Q: The target is a KaiC-like domain-containing protein from Spirochaetota, and the binder is an 84-residue minibinder.

Target: MVKSELIKQSPLRILDDSTHGGVGIGNIGVLAARQGTGKTAALVHLAIDKLFQDKHVIHVTFSQRPDHILAYYEEIFTEISKLKHLEGAMAVHDDVIRNRTIMNFNDQKASSTTHVIESLNARIKEGAFKANTVIIDEFDFAHSTPADIKAFKAFALAQNLEIWFSISLDKESDAQLAHDVPEVLKNFVEEVAVLINLKPSKGRIHFALIKDHGHKPADLHLLLDTKTLLIVKE

Starting design: MSPFSPLDAALTINYSDDDDEWKKLDKAQAKFFKYFRKFMEIDDDDDDFDKIKKKLKKALKKLLKVSGKDDDYDEILDAILKNK

Co-folded model of the target and the binder:
């Protein structure tokens, strides 16, 4: 399969169509799930889909183990390449590496939102890295304010990009994940354009669309495959 | 076998808690990415090729010094040249 066909068949086309064009420039998406459900894998698949389209991605993490993020990118790329029999996979992989950067800040509590945005601006403006998407992995909303998210939105608008956050949840039930804004996000939800919860149900992991730009959220019919960690159509 | 290329390691930026080191790192990484992009876009027969390659090497040395990765220079540069 050539890269252009892989892009057309991507399950991320369903996500874009079902969210009225995706997150959009200047807007915030949030992927929420209990720990260990697969949030990082899902965002990595989203990122690789952007990279297949020759877009640029900055992946932000607050981990002391940024090699775990690199491992997700290698594993997810390999699974997609094998599953779809991607032609010229080595050359496509080289493009993925060149167009995606990881910016690892220490502990989020030690890193102000202002400093993170300054570093992102340095990469994009001074470093001439024309990012289309910024991923902020495992963001601690509980130790953040709505003003922080407004600052990220202003940055996203100024740089013509969209931002995906992920957040780990610790107490939401499967029923709450199906329909509810997670408690930790309730003070932030006005700043969020697209909200998705990952909901385990009957051995599957479902993408539950909770918020979509003010439209009634659609059923995505998307799953996270527990064996491959790929986003797949139901 | 390592799942990571040396280039991928160079393109992963780790920030410290020190404000002065943070500022030095931002300046160094921005200059490196600027010349990395220029180097990857320029044709080998362009009159400016050697100039851009020289600027890339200088920016890479500075980035790796600020990042404490000086010993990785030759391996990373080789990976950049092979990737082009």
């Amino acid at each position: 399969m050539v890269k252009s066909e892989l892009i057309k068949q991507s399950p991320l086309r369903i996500l874009d169509d079902s969210t009225h064009g995706g997150v959009g420039i200047g807007n915030i998406g949030v992927l929420a799930a209990r720990q260990g459900t697969g949030k990082t894998a899902a965002l990595v698949h989203l990122a690789i889909d952007k990279l297949f389209q020759d877009k640029h991605v900055i992946h932000v993490t607050f981990s002391q183990r940024p090699d775990h993020i690199l491992a997700y990118y290698e594993e997810i790329f390999t699974e997609i390449s094998k599953l779809k029999h991607l032609e010229g996979a080595m050359a496509v992989h080289d493009d993925v590496i060149r167009n995606r950067t990881i910016m690892n800040f220490n502990d989020q509590k030690a890193s102000s939102t202002t400093h993170v945005i300054e570093s992102l601006n340095a990469r994009i403006k001074e470093g001439a890295f024309k990012a289309n998407t910024v991923i902020i992995d495992e963001f601690d909303f509980a130790h953040s304010t709505p003003a922080d998210i407004k600052a990220f939105k202003a940055f996203a608008l100024a740089q013509n990009l969209e931002i995906w956050f992920s957040i780990s949840l610790d107490k939401e039930s499967d029923a709450q994940l199906a329909h509810d804004v997670p408690e930790v996000l309730k003070n932030f939800v006005e700043e969020v354009a697209v909200l998705i919860n990952l909901k385990p149900s009957k051995g599957r992991i479902h993408f539950a669309l909770i918020k979509d730009h003010g439209h009634k959220p659609a059923d995505l019919h998307l799953l996270l495959d527990t064996k491959t960690l790929l986003i797949v159509k139901e | 076998m390592s799942p990571f290329s040396p280039l991928d390691a160079a393109l992963t930026i780790n920030y410290s808690d020190d404000d002065d080191e943070w500022k030095k790192l931002d300046k160094a990484q921005a200059k490196f990415f600027k010349y990395f992009r220029k180097f990857m876009e320029i044709d080998d027969d362009d009159d400016d090729f050697d100039k851009i390659k020289k600027k890339l090497k200088k920016a890479l040395k500075k980035l790796l010094k600020v990042s404490g990765k000086d010993d990785d220079y030759d391996e990373i540069l080789d990976a950049i040249l092979k990737n082009k």

How does the binder sit?

A: Its short strand pairs with the target's strand at Ile102 and Asn104. Its first helix lies against target Leu70 and Ile97, and its second follows the target helix carrying Ser119 and Arg123. All structures and binding effects here are computed, not measured. Each variant builds on the best design so far, the template.

Q: Binder Leu11 rests on target Ile97, and binder Ala30 on Ala122 and Glu126. What's the likely effect of the helix changes L11N and A30V?

A: Likely a large loss in binding, with no reliable pose. Asparagine may weaken a hydrophobic contact, or valine may crowd the helices; their effects can't be separated.

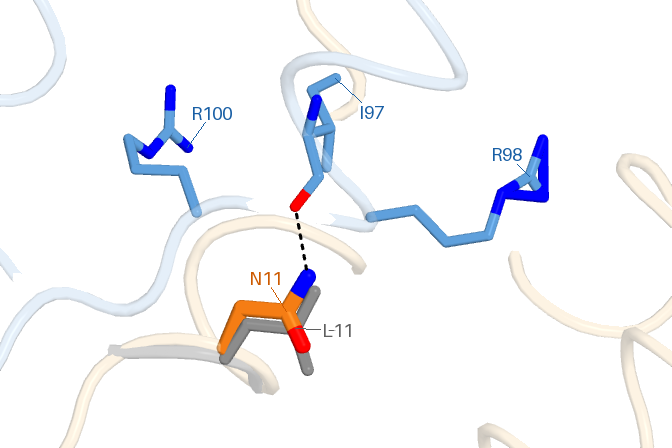
L11N near target Ile97 and Arg98, with the old side chain gray, the new one orange and target residues blue. In every panel, a dashed line is a polar contact in that particular model; only those that persist from model to model count as bonds in the text.

Q: Asp8, in the binder's first helix, touches target Leu70 and Ile97, lies near Glu74 and salt-bridges Arg100. Should I expect D8Q to leave binding intact?

A: No, predicted binding falls sharply, and the binder's placement becomes uncertain. Losing the salt bridge probably outweighs easing the repulsion from Glu74.

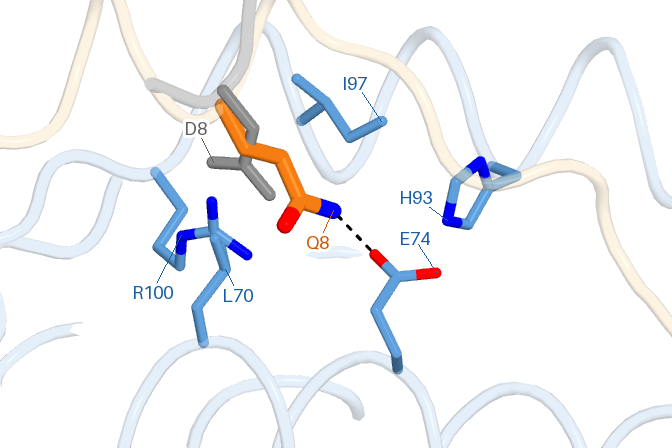
D8Q near target Glu74 and Arg100.

Q: Binder Ile13 pairs its backbone with target Ile102 and Asn104, and Phe36, in the binder's second helix, leans on Arg98. Does I13S with F36Y bind more firmly than the template?

A: No, far less firmly in the prediction, which yields no dependable pose. Serine may support the strand poorly, though the tyrosine could also contribute.

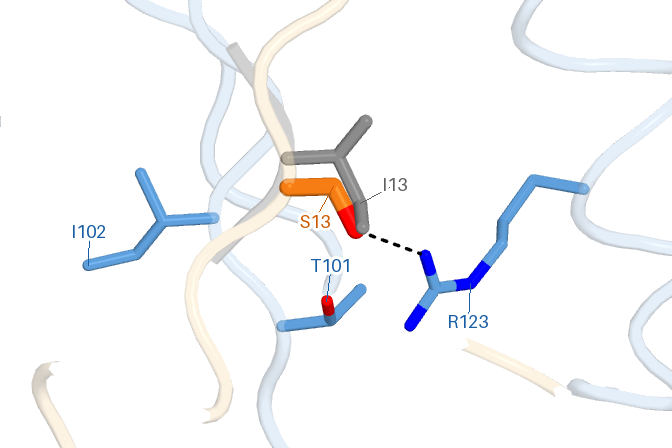
I13S near target Thr101, Ile102 and Arg123.

Q: Asp26, in that same helix, hydrogen-bonds to target Ser119 and touches Ala122. Before I order D26N, does it hurt?

A: Yes, modelled binding suffers badly. Asn26 only grazes target Glu118 and Ser119, and binder Asn83 loses a hydrogen bond to target Arg98. The shapes are similar, so the carboxylate probably matters.

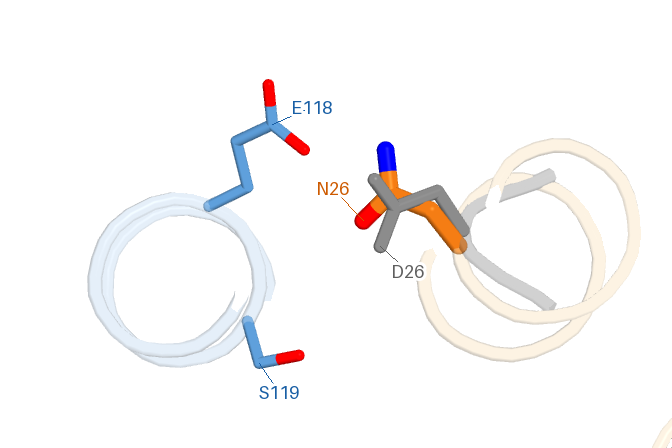
D26N near target Glu118 and Ser119, with the old binder laid onto the new pose.

Q: Binder Phe33, further along, nestles among target Thr101, Arg123, Gly127 and Phe129. What should F33I do, together with D8E at the salt bridge?

A: Likely weaken binding greatly. No trustworthy pose emerges. Glutamate may be too long, or beta-branched isoleucine may suit the helix poorly.

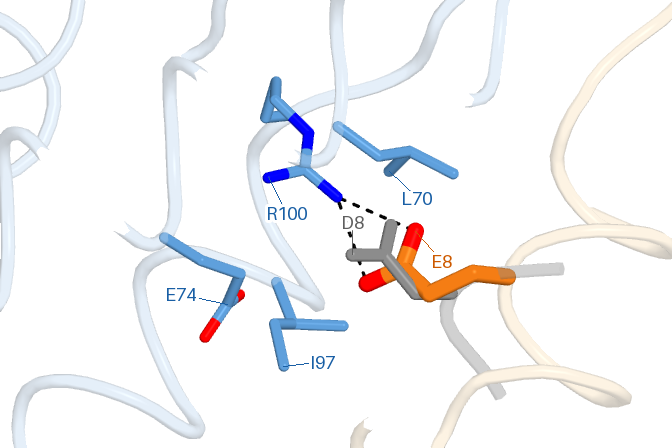
D8E near target Leu70, Glu74 and Arg100.

Q: Binder Asp8 also touches hydrophobic target residues, Leu70 and Ile97. Would D8I preserve binding or change it?

A: Change it, much for the worse, by prediction. The binder has no settled position, suggesting that a hydrophobic side chain can't replace the bridge to target Arg100.

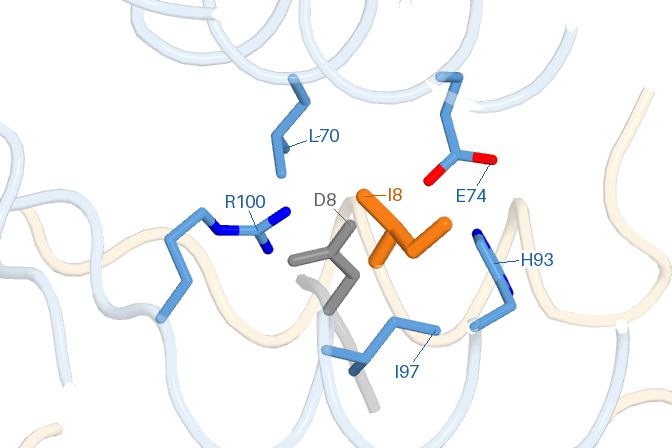
D8I near target Leu70, Ile97 and Arg100.

Q: Binder loop residue Tyr15 lies against target Met103, Phe105 and Ser119. I'm curious whether Y15H, with I13M in the paired strand, tightens the hold.

A: No, the expected hold is far weaker, and the pose is unresolved. Histidine may cover that patch less well, or methionine may loosen the strand.

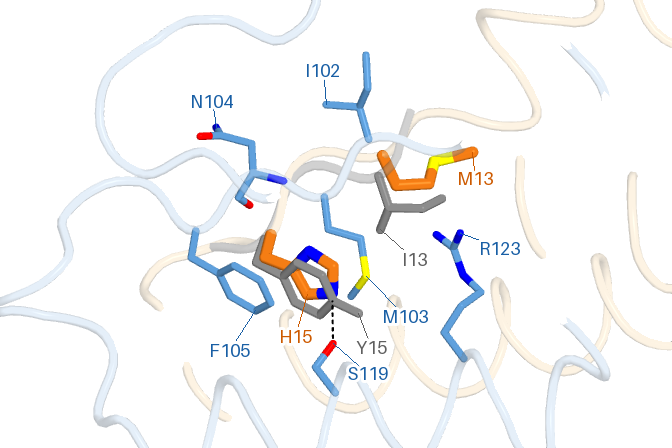
Y15H and I13M near target Ile102, Met103, Asn104 and Phe105.

Q: Phe4, in the binder's opening loop, covers target Asp67, Leu70, Ala71 and Glu74. Does F4W hurt?

A: Yes, predicted binding suffers. Trp4 makes no lasting contact, perhaps because its larger ring doesn't fit against this helix.

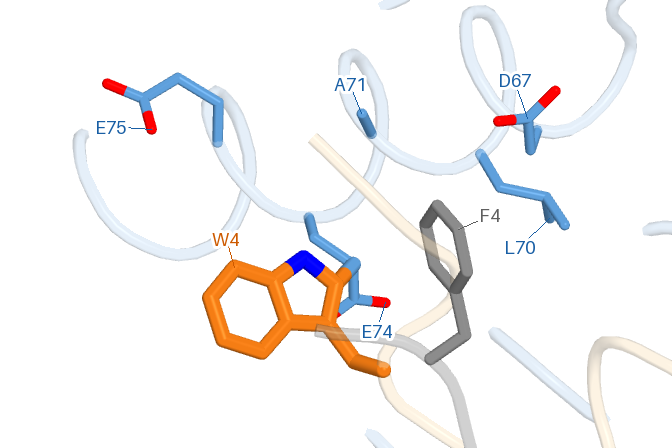
F4W near target Asp67, Leu70, Ala71 and Glu74.

Q: In the binder's second helix, Trp22 touches target Phe105 and His115 and hydrogen-bonds to Ser119. Binder Arg37 touches target Ala128, near Lys130. What's the likely effect of W22F with R37Q?

A: Likely a gain in binding, and this becomes the template. Phe22 keeps both ring contacts without the hydrogen bond, while Gln37 just brushes the target around Ala128. Binder Leu11 gains target Thr101, and binder Asp8 leaves Ile97. Less repulsion from Lys130 may help, but neither change is tested alone.

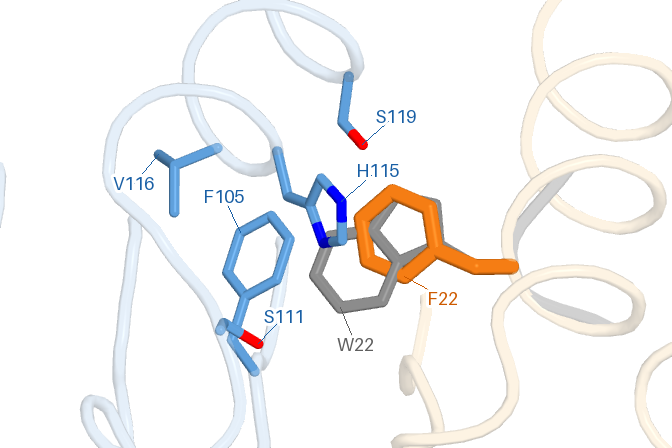
W22F near target Phe105, His115 and Ser119.

Q: Gln29, midway along that binder helix, hydrogen-bonds to target Arg123. Should Q29R, with I13F in the paired strand, leave binding intact?

A: No, computed binding drops steeply, without a credible pose. The two arginines may repel, or phenylalanine may crowd the strand.

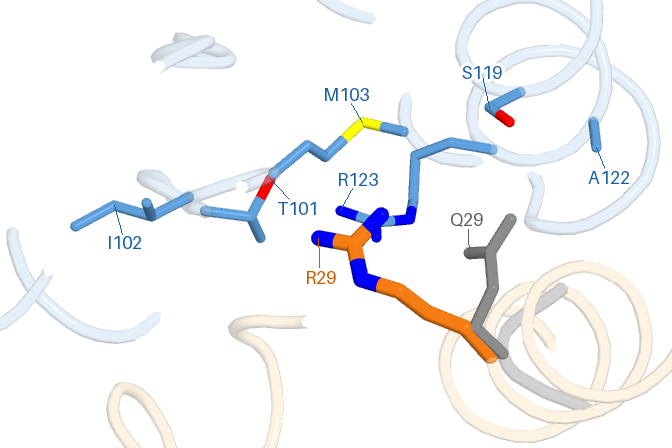
Q29R near target Ser119 and Arg123, with the variant laid onto the earlier design's pose.

Q: Asn83, in the binder's fourth helix, hydrogen-bonds to target Asp94 and Arg98. Does N83G, with F33Y in the pocket by target Phe129, bind more firmly?

A: No, about as firmly in the model, so the template stays. Tyr33 keeps Phe129 and hydrogen-bonds to Arg98's backbone. Gly83 has no stable contact, and binder Gln29 loses its bond to target Arg123. The gain may offset the losses.

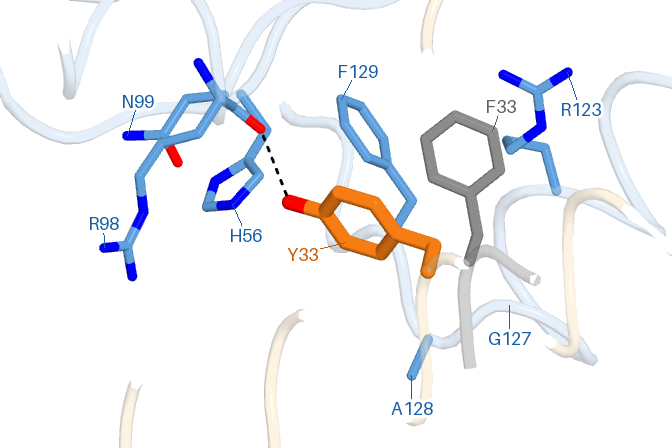
F33Y near target Arg98 and Phe129.

Q: Binder loop residue Ser2 has no regular partner, while Gln29 bonds to target Arg123. Before I order S2R with Q29K, does it hurt?

A: Yes, severely in the prediction, which can't place the binder reliably. A positive charge beside Arg123 is again suspect, though S2R may share the blame.

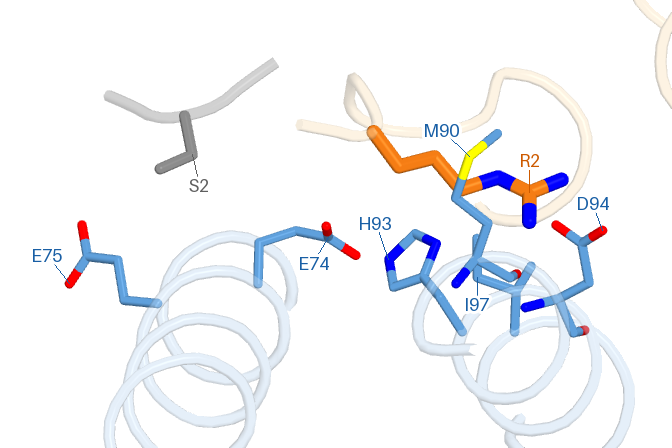
S2R near target Glu74 and Asp94, with the variant laid onto the earlier design's pose.

Q: Binder Ala30 sits against target Ala122 and Glu126. What's the likely effect of A30L?

A: Likely a large loss. Leu30 touches target Ala122 and Arg123, and binder Ile13 gains contacts, but binder Leu11 loses its backbone bond to target Ile102. Extra bulk probably shifts the binder and disturbs the strand pairing.

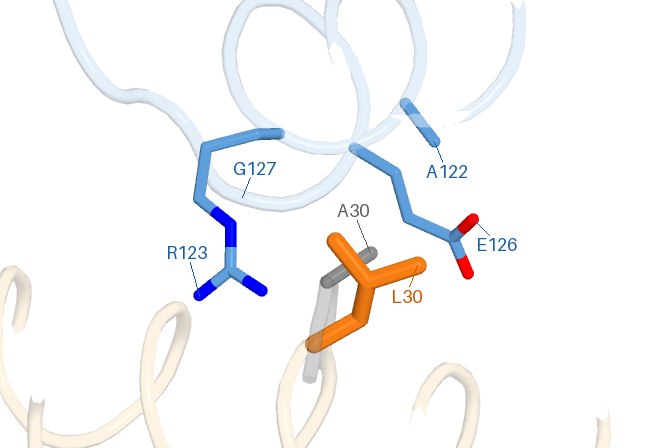
A30L near target Ala122, Arg123 and Glu126.

Q: Binder Phe33 occupies the pocket of target Thr101, Arg123, Gly127 and Phe129. Would F33L change binding?

A: Yes, for the better by prediction, and it becomes the template. Leu33 keeps those partners. Target Arg123 gains a salt bridge with binder Asp26 and a hydrogen bond with binder Tyr15, which leaves target Ser119. The smaller side chain may let Arg123 settle differently.

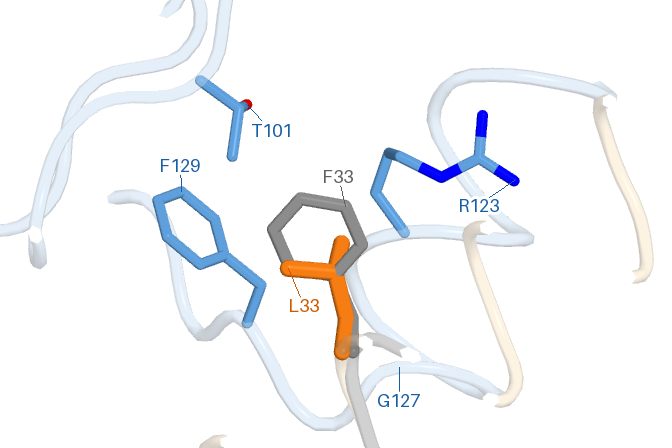
F33L near target Thr101, Arg123, Gly127 and Phe129.

Q: Neighbouring binder Lys34 touches target Gly127 and bonds to its backbone. Does K34T, with D8E at the bridge to target Arg100, hold more firmly?

A: No, the modelled hold is far weaker, with no convincing pose. Glutamate may misalign the bridge, or threonine may destabilize the helix.

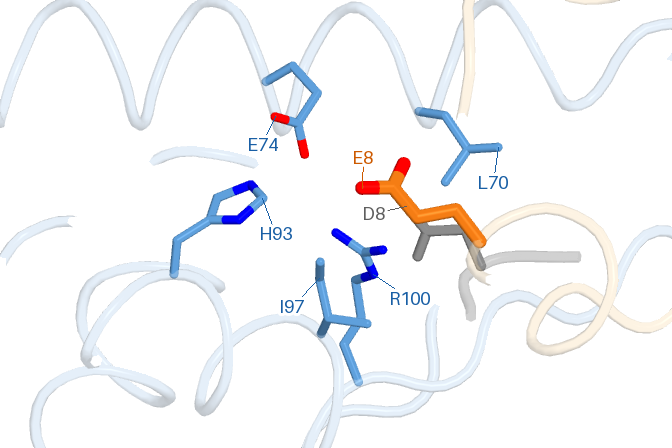
D8E near target Leu70, Glu74 and Arg100.

Q: Binder Asn83 hydrogen-bonds to target Asp94 and Arg98. Does N83L hurt?

A: No, it's predicted to be essentially neutral, and the template stays. Leu83 rests against target Asp94, Asp95 and Arg98. Binder Ser5 and Leu7 gain contacts while Leu11, Thr12 and Ala30 lose some. Packing apparently can replace these hydrogen bonds.

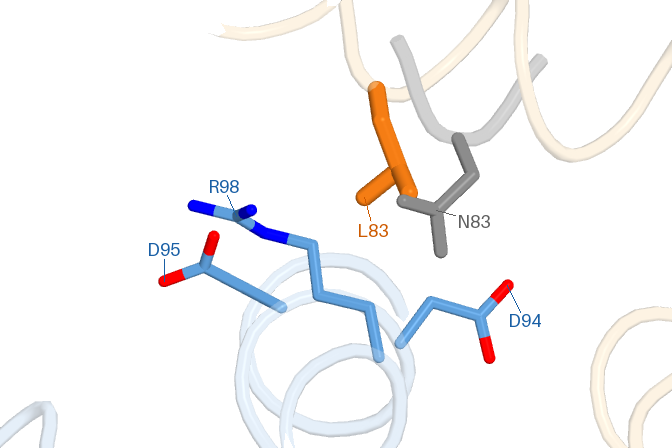
N83L near target Asp94, Asp95 and Arg98.

Q: Binder strand residue Asn14 touches target Pro66 and hydrogen-bonds to Asn104. What should N14Y do, with L33F in the pocket by target Phe129?

A: Likely weaken binding greatly. Tyr14 touches both partners without the hydrogen bond, Phe33 keeps the pocket contacts, and binder Leu11 loses its backbone bond to target Ile102. Undoing F33L probably costs something, and tyrosine may add to that.

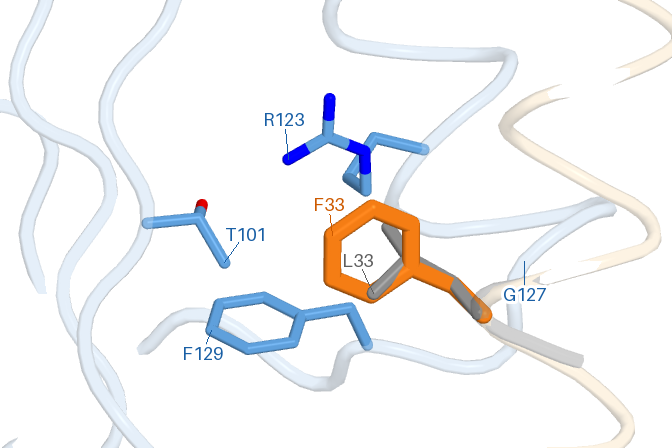
L33F near target Thr101, Arg123, Gly127 and Phe129.

Q: Which design is best overall?

A: The one carrying W22F, F33L and R37Q. It has a confidently modelled interface and is predicted to bind far better than the start.

Final design: MSPFSPLDAALTINYSDDDDEFKKLDKAQAKFLKYFQKFMEIDDDDDDFDKIKKKLKKALKKLLKVSGKDDDYDEILDAILKNK

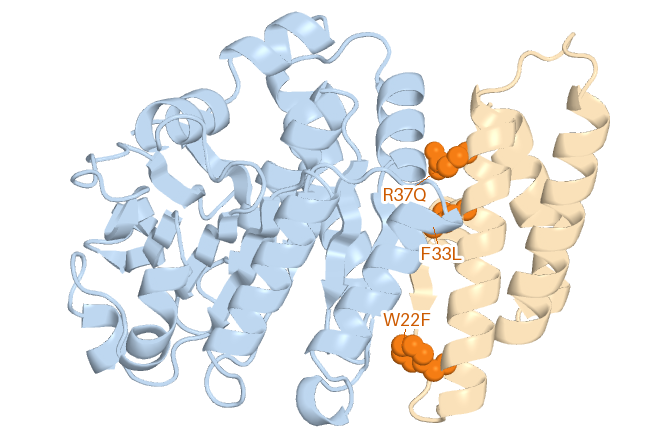
The final complex, with the target pale blue, the binder pale orange and side chains that differ from the start as orange spheres.

Q: What does this target want from a binder?

A: The predictions favor a strand paired with target Ile102 and Asn104, retaining binder Ile13, Asn14 and the adjoining Tyr15, though none is tested alone. On one side, they favor binder Phe4 against target Leu70 and binder Asp8 bridging to Arg100. On the other, they favor a binder helix with negative Asp26, neutral Gln29, small Ala30 and Leu33 around target Arg123, plus aromatic Phe22 and uncharged Gln37 as a pair. Binder position 83 is more forgiving.

They disfavor removing the charge at binder positions 8 or 26 and adding bulk at 4 or 30. Glutamate at 8 and positive charge at 29 also look risky, though that evidence comes only from paired changes.